Scientist: What is the starting design, and how does it sit on its target?

Colleague: It is a 121-residue nanobody against a DUF5348 domain-containing protein from Pseudomonas.

Target sequence: MAEQFEPEKTYALHYEGDRLGVVRKGLYYEGPEAWQVGEIKDGTFYYNGKSAGTIEGLIVTRTEPKPVTMLRLVPLEE

Starting nanobody: EVQLVESGGGVVQPGRSLRLSCAASGFTSDDPIDHWVRQAPGKGLEWIGNISSGGTTYYNPSLKSLVTISRDDSTNTLYLQMNSLRAEDTAIYYCARKVIFEGPFRAELYWGKGTLVTVSS

Computed backbone of the complex, before any changes:
């Protein structure tokens, strides 16, 4: 059964084997500093206040910056 | 050469307001994310908030009612307005600029040297 993104849950955002940051309550916190730089809202991934990708299931297709990359949301234990 | 320079720190009495400035120079990126961060004596870094290239702001929820971040793009200057200052707001305040480069997930974080704010009677 394919899972869908749930804003109330916490996820790690991964590129292949690398963890890029954490999504918590729809807000994206990037890097070791864990400062908020984006969000997921209404099926869109926003970065730096701009639409930067789309979410389908737990896959984020990031269109900015180029090249287009696919990222994976991995649920985290609370 | 890229540079971030904070100013406006100093000694202020509790209850007063203070505006800090951060002048950015030498950057060539069109889409920075600018942050304010502080470090109180003996504590770790506390993120205050940011402003996106398009002017959208996000704040640390514990500080949201006390601070306002703005940026004047014509002078490339970032501001932090702080109100109703308390002794626990004593800290070194830093601005930081995150710049995204081409290539998957390349970013650099540039830091100012900090400006000291002391809230004391």
């Amino acid at each position: 059964m394919a899972e869908q993104f749930e804003p109330e849950k916490t996820y790690a955002l991964h590129y292949e084997g690398d963890r890029l940051g954490v999504v918590r309550k729809g807000l994206y916190y990037e890097g070791p500093e864990a400062w908020q730089v984006g969000e997921i809202k209404d099926g869109t991934f926003y970065y730096n206040g701009k639409s930067a990708g789309t979410i389908e299931g737990l896959i984020v297709t990031r269109t900015e910056p180029k090249p287009v990359t696919m990222l994976r949301l991995v649920p985290l234990e609370e | 050469e890229v540079q971030l320079v904070e100013s406006g720190g100093g000694v202020v009495q509790p209850g007063r307001s203070l505006r800090l400035s951060c002048a950015a120079s030498g950057f060539t990126s069109d889409d920075p994310i600018d942050h304010w961060v502080r470090q109180a004596p003996g504590k770790g870094l506390e993120w205050i908030g940011n402003i996106s290239s398009g002017g959208t702001t996000y704040y640390n929820p514990s500080l949201k009612s006390l601070v306002t971040i703005s940026r004047d793009d014509s002078t490339n200057t970032l501001y932090l307005q702080m109100n109703s200052l308390r002794a626990e707001d004593t800290a070194i305040y830093y601005c930081a600029r995150k710049v995204i480069f081409e290539g998957p997930f390349r970013a650099e974080l540039y830091w100012g040297k900090g400006t000291l704010v002391t809230v004391s009677s």

All structures and binding changes here are computed, not measured, and reflect how a predictive model rates each variant's interface. Numbering is sequential along each chain, without an antibody scheme, and residues are the binder's unless I assign them to the target.

Target W35 nestles among H35, V37, W47, A96, L109 and W111. CDR1 and CDR2 gather around target N48, with D31 pairing with target K50. In CDR3, K98 forms salt bridges to target E30 and E33, while F105 rests on target Y15 and L20.

Scientist: N50 hydrogen-bonds to the backbone of target Q36, and I100 lies against target Y47 and P65. Does N50H+I100Y leave binding intact?

Colleague: No, it is predicted to impair binding. No reliable pose emerges, so crowding by the larger rings is only a guess.

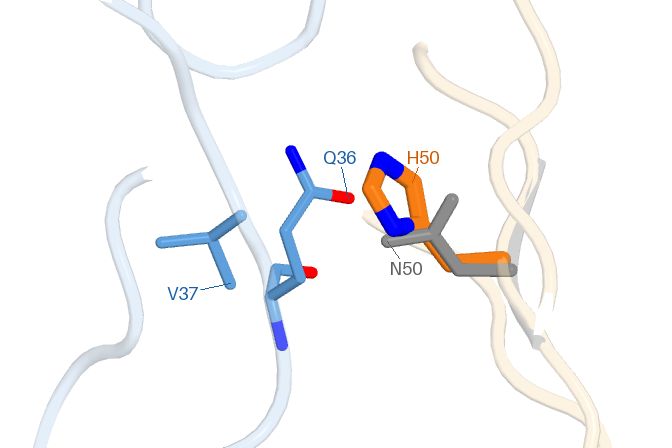
N50H beside target Q36 and V37, with the old side chain gray, the new one orange and target residues blue. Only one of the repeated predictions is pictured each time, with dashes for its possible hydrogen bonds; the discussion ignores those that don't recur across predictions.

Scientist: S52 sits against target N48. How would N50L+S52Q change the starting design's engagement?

Colleague: It greatly weakens predicted engagement, and the binder's placement is uncertain. Leucine cannot make asparagine's side-chain hydrogen bond, and glutamine may be too long for position 52.

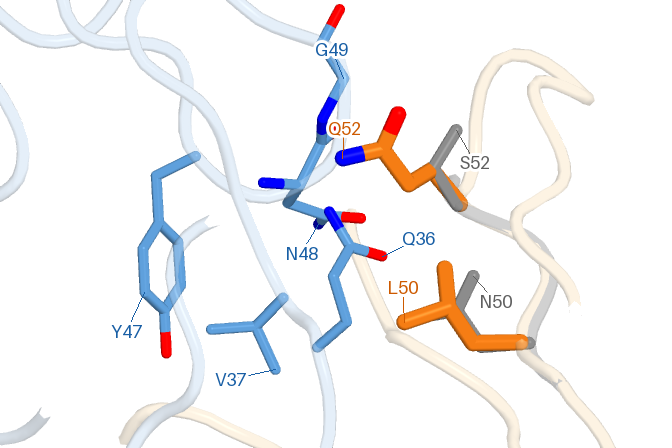
N50L+S52Q laid onto the earlier pose, near target Q36, V37 and N48.

Scientist: I33 touches target V37, Y47 and N48. Does the I33Y+S52T variant hold on as well as the start?

Colleague: No, it is expected to hold on less well. Both replacements add bulk near target N48, which may lack room, but there is no dependable pose to check.

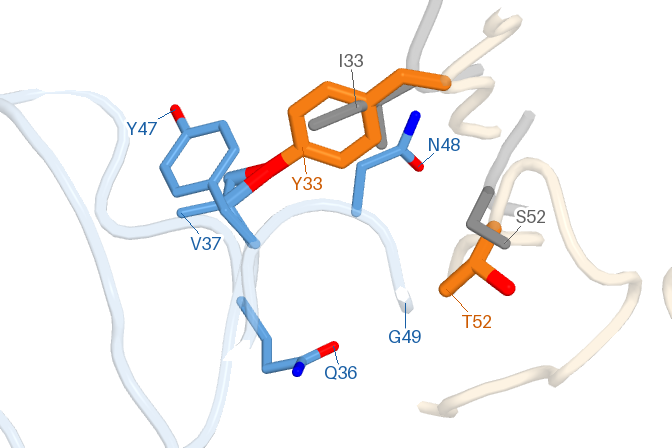
I33Y+S52T near target V37, Y47 and N48.

Scientist: P32 only grazes target N48, and A107 has no steady contact. Is P32Y+A107Y worth it?

Colleague: Probably, yes. A gain in binding is predicted, making this the current lead. Y107 lies against target E30, and Y32's backbone bonds to target N48. D31 trades its backbone bond to that residue for a side-chain one, and G103 gains a backbone bond to target K66. Removing proline may free CDR1 while Y107 fills a gap, though their contributions cannot be separated.

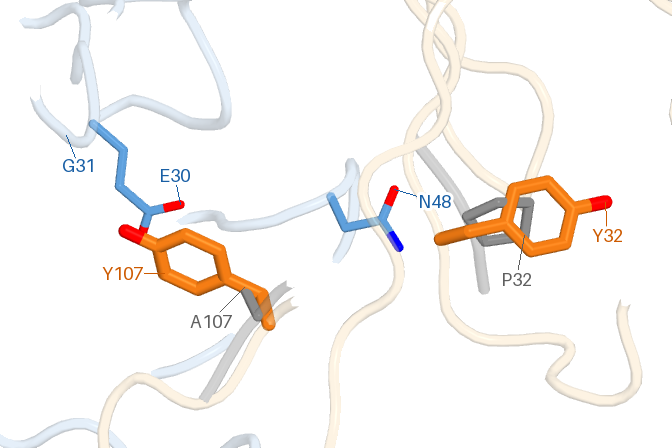
P32Y+A107Y with target E30, G31 and N48.

Scientist: Y32 and N50 now bond to target N48 and Q36 respectively, and E102 brushes target P65 and K66. Does Y32R+N50H+E102R leave binding intact?

Colleague: Yes, predicted binding is essentially untouched, and the current lead stays. R32 keeps the backbone bond, which plausibly needs no particular side chain. H50 preserves the bonds to target Q36 and leans on target V37, while R102 remains peripheral.

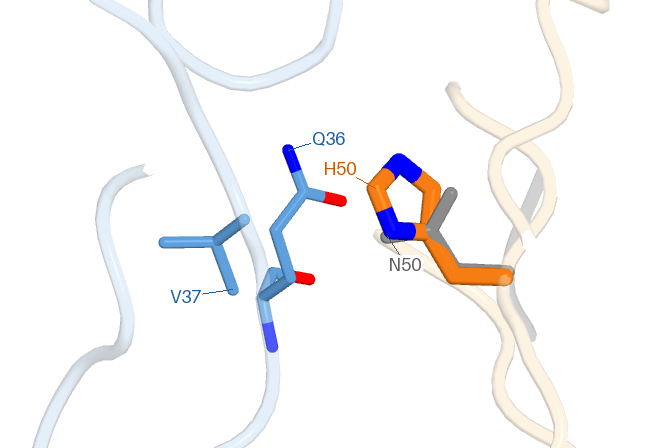
N50H next to target Q36 and V37.

Scientist: K98 pairs with target E30 and E33. How would replacing it along with Y32 and E102, in Y32Q+K98V+E102Q, change engagement?

Colleague: Computed engagement weakens sharply, leaving no trustworthy pose. Since positions 32 and 102 tolerate arginine, the likeliest cause is losing lysine's charge beside two glutamates.

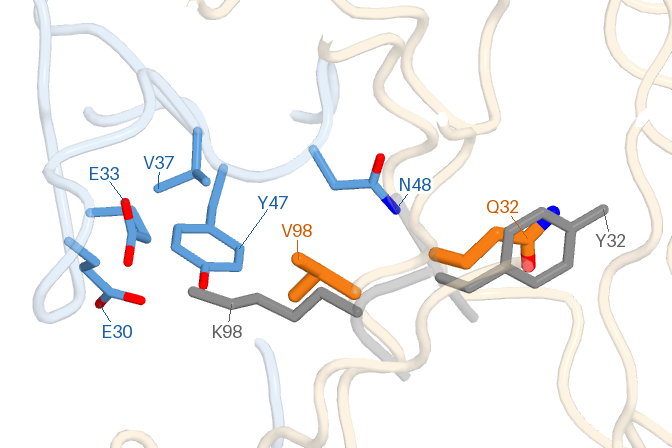
Y32Q+K98V with target E30, E33 and N48.

Scientist: S52 contacts target N48, P104 meets target Y15 and T69, and L109 flanks target W35. Does S52G+P104A+L109V hold on as well as the current lead?

Colleague: Yes, and even better in the prediction, so all three carry forward. V109 still meets target W35, and Y58 gains contact with target G38. Yet G52 and A104 touch the target only lightly, and S53 loses a backbone bond, so the contacts don't readily explain the gain.

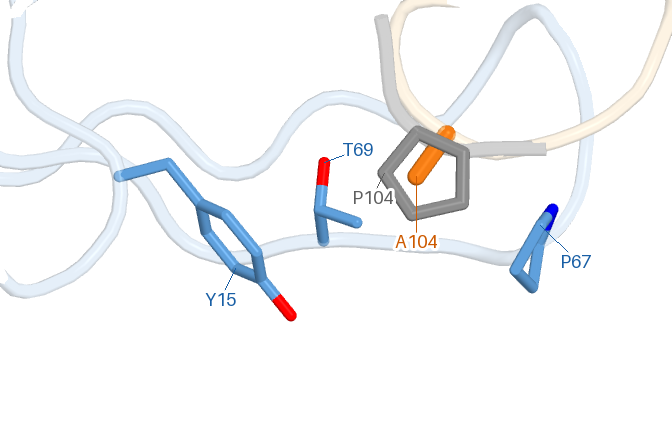
P104A beside target Y15, P67 and T69.

Scientist: K98 now pairs with target E30 alone, E102 skims target P65 and K66, and G103 bonds to the latter's backbone. Is K98E+E102G+G103P worth it?

Colleague: Probably not; binding is predicted to fall. The pose shifts, P103 meets target Y15, and Y58 loses its bond to target E39. E98 hydrogen-bonds to target W35 but sits near target E30, probably turning attraction into repulsion.

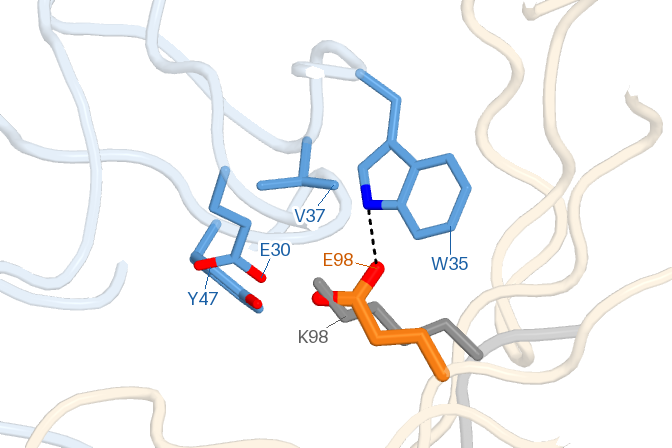
K98E among target E30, W35, V37 and Y47.

Scientist: Does K98S+G103P, at that same salt bridge and backbone bond, leave binding intact?

Colleague: No, it severely impairs modelled binding. Neither new residue keeps a steady contact, and Y58 again loses target E39. Serine is presumably too short, as well as uncharged, to stand in for lysine, though proline may also distort the loop.

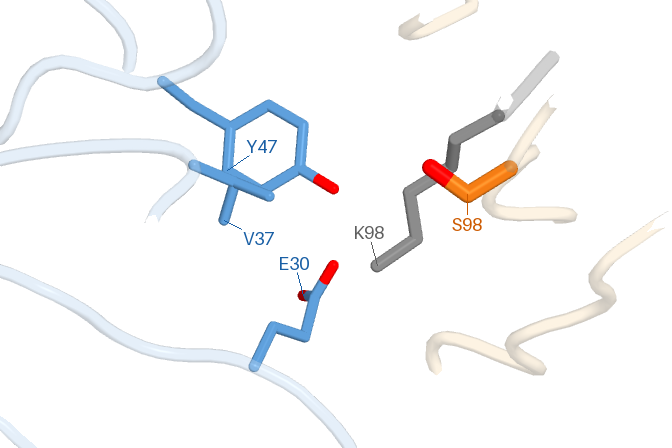
K98S with target E30, V37 and Y47.

Scientist: T56 touches target G49, and F105 covers target Y15, L20, T69 and L71. How would T56N+K98T+F105K change engagement?

Colleague: Predicted engagement is far weaker, with no reliable placement. The design removes the salt-bridging lysine and puts a charge where a ring covers a largely hydrophobic patch; either could be costly.

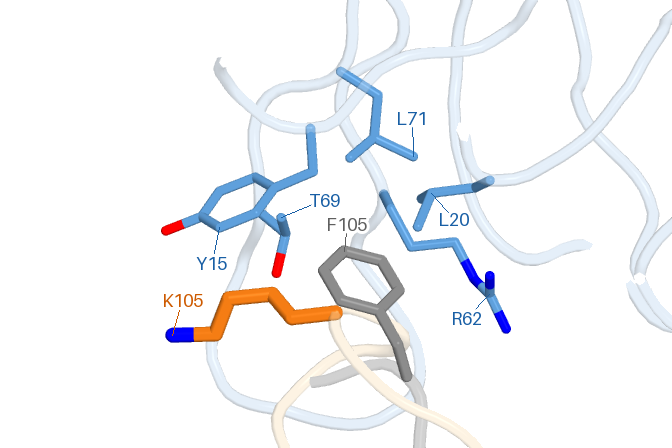
F105K facing target Y15, L20, R62, T69 and L71.

Scientist: S53 bonds to target N48, A104 grazes target K66, P67 and T69, and Y107 rests on target E30. Does S53D+A104L+Y107I hold on as well?

Colleague: No, it is expected to hold on less well. D53 keeps its bond and adds a salt bridge to target K50, but L104 and I107 hardly reach the target, and D31 and G103 lose hydrogen bonds. Those losses may outweigh the new charge pair.

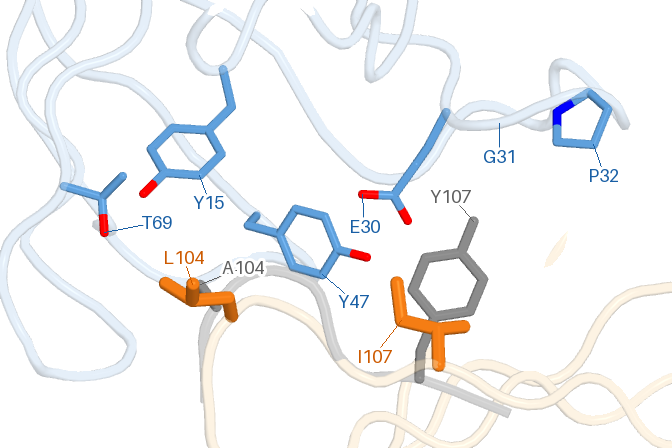
A104L+Y107I near target Y15, E30, Y47 and T69.

Scientist: E102 still only brushes target P65 and K66, and V109 sits against target W35. Is E102V+V109L worth it?

Colleague: Probably, yes. Binding is predicted to improve, and this becomes the current lead. V102 has no steady contact, and the restored L109 meets target W35. Y107 adds packing and a hydrogen bond with target E33, and F105 reaches target R62, although G103 loses its backbone bond. The pair may let CDR3 settle more favorably.

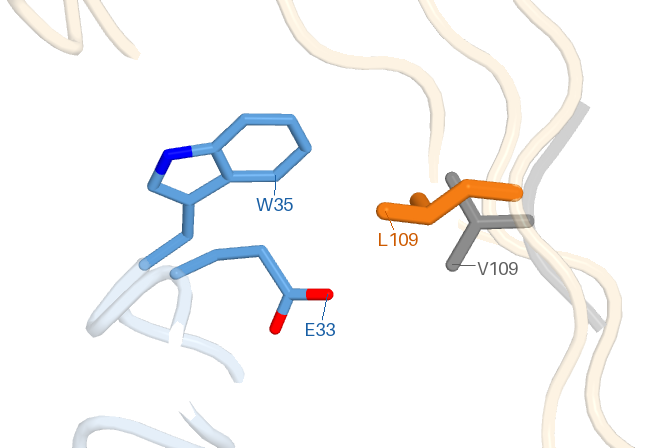
V109L beside target E33 and W35.

Scientist: Y58 lies along target Q36 through E39, bonding to that glutamate. F105 spans target Y15, L20, R62, P65, T69 and L71. Does Y58N+F105K leave binding intact?

Colleague: No, predicted binding suffers badly. N58 reaches only target Q36, and K105 only target Y15. Both rings apparently supply broad coverage that these polar side chains cannot match.

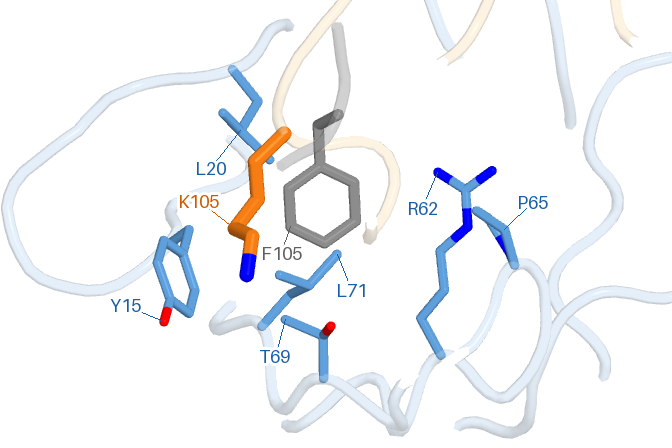
F105K with target Y15, L20, R62, P65, T69 and L71.

Scientist: G103 now just skims target P65. How would changing it along with Y58 on the strand and K98 in the salt bridge, as Y58R+K98S+G103Y, affect engagement?

Colleague: Modelled engagement drops steeply. R58 touches target Q36 and V37 but makes no pair with target E39, while S98 and Y103 find no steady partners. Losing the salt bridge and part of the strand contact probably explains it.

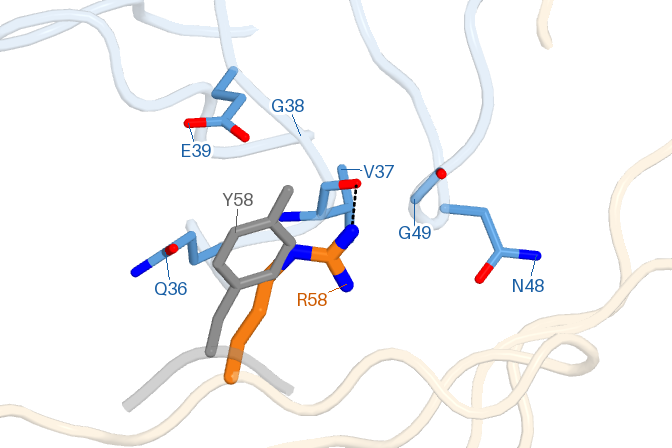
Y58R alongside target Q36, V37, G38 and E39.

Scientist: V102 has no steady partner, while Y107 contacts target E30 and E33. Does V102P+Y107R hold on as well?

Colleague: Yes, about as well by prediction, so the current lead stays. R107 forms a salt bridge to target E30 and a hydrogen bond to target Y47. P102 makes only glancing contact, and G103 regains its backbone bond. Losing target E33 and approaching the positive target R62 may offset those gains.

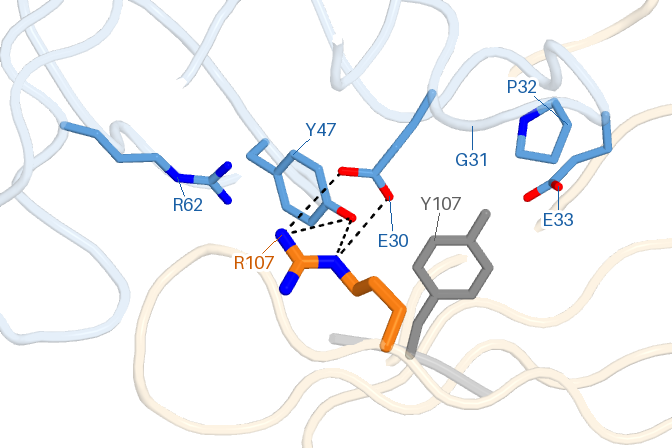
Y107R among target E30, E33, Y47 and R62.

Scientist: Is Y58E+F105L worth it, replacing the rings on the target's strand and hydrophobic patch?

Colleague: Probably not; a large fall in binding is predicted, and the pose is unresolved. Glutamate could repel target E39, and leucine may cover too little of the patch.

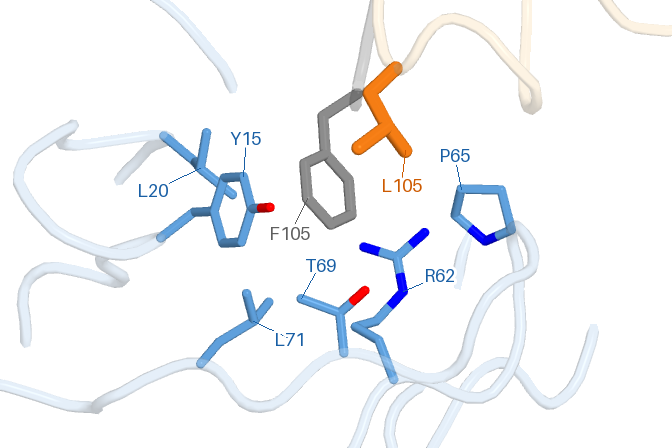
F105L laid onto the earlier pose, near target Y15, L20 and L71.

Scientist: Y32, Y58 and K98 engage target N48, E39 and E30, respectively. Does Y32L+Y58L+K98F leave binding intact?

Colleague: No, computed binding is heavily impaired, with no credible pose. Leucine could keep the backbone bond at 32, so the missing hydroxyl at 58 and charge at 98 are likelier causes.

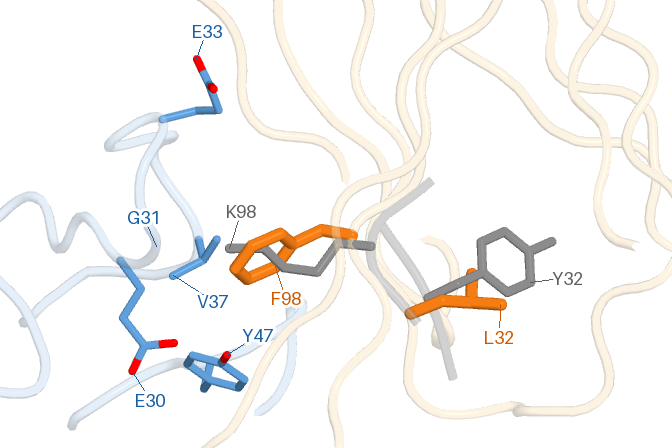
Y32L+K98F near target E30, E33, V37 and Y47.

Scientist: How would K98T+F105K change engagement, replacing just the partners of target E30 and the hydrophobic patch?

Colleague: It is predicted to weaken engagement greatly. T98 only grazes target E30 and Y47, and K105 has no lasting contact. Y58 and Y107 also lose some packing, suggesting that these CDR3 anchors support the wider interface.

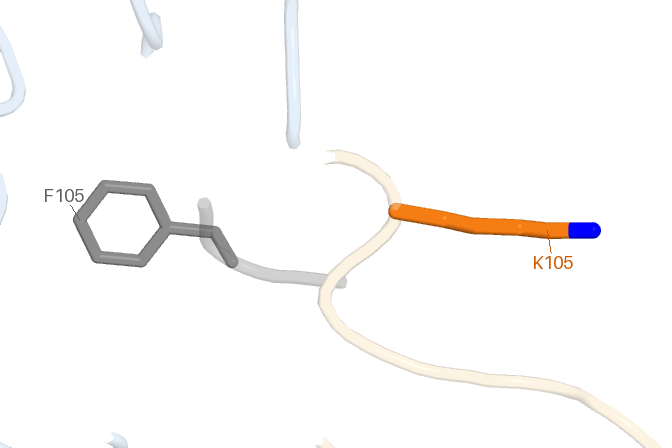
F105K with the old binder laid onto the new pose and no target residue close enough to draw.

Scientist: Which design ranks highest overall?

Colleague: The one carrying P32Y+S52G+E102V+P104A+A107Y relative to the start. Its predicted binding is far better, and its interface is confidently modelled.

Its sequence: EVQLVESGGGVVQPGRSLRLSCAASGFTSDDYIDHWVRQAPGKGLEWIGNIGSGGTTYYNPSLKSLVTISRDDSTNTLYLQMNSLRAEDTAIYYCARKVIFVGAFRYELYWGKGTLVTVSS

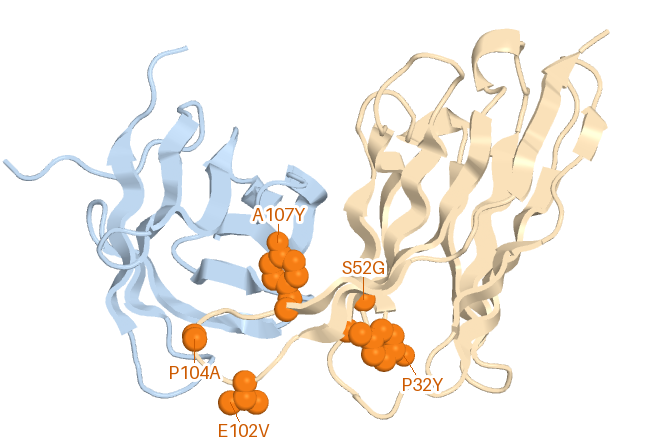
The final complex, with the target pale blue, the binder pale orange and side chains that differ from the start as orange spheres.

Scientist: So what does this target want from a binder?

Colleague: The predictions favor a long, positive side chain at 98 facing target E30, tyrosine at 58 along the strand to target E39, and phenylalanine at 105 over the patch around target Y15 and L20. Every design replacing any of these ranks lower, although none changes one alone.

They also favor a mostly hydrophobic pocket for target W35, built from H35, V37, W47, A96, L109 and W111. Target N48 takes hydrogen bonds from D31, S53 and the backbone at 32, while target Q36 suits a hydrogen-bonding residue at 50. Tyrosine or arginine at 107 reaches target E30. The best design has small residues at 52 and 104, and position 102 accepts varied chemistry.

The predictions argue against neutral or acidic residues at 98, giving up the rings at 58 and 105, and, more tentatively, adding bulk at 33 and 52.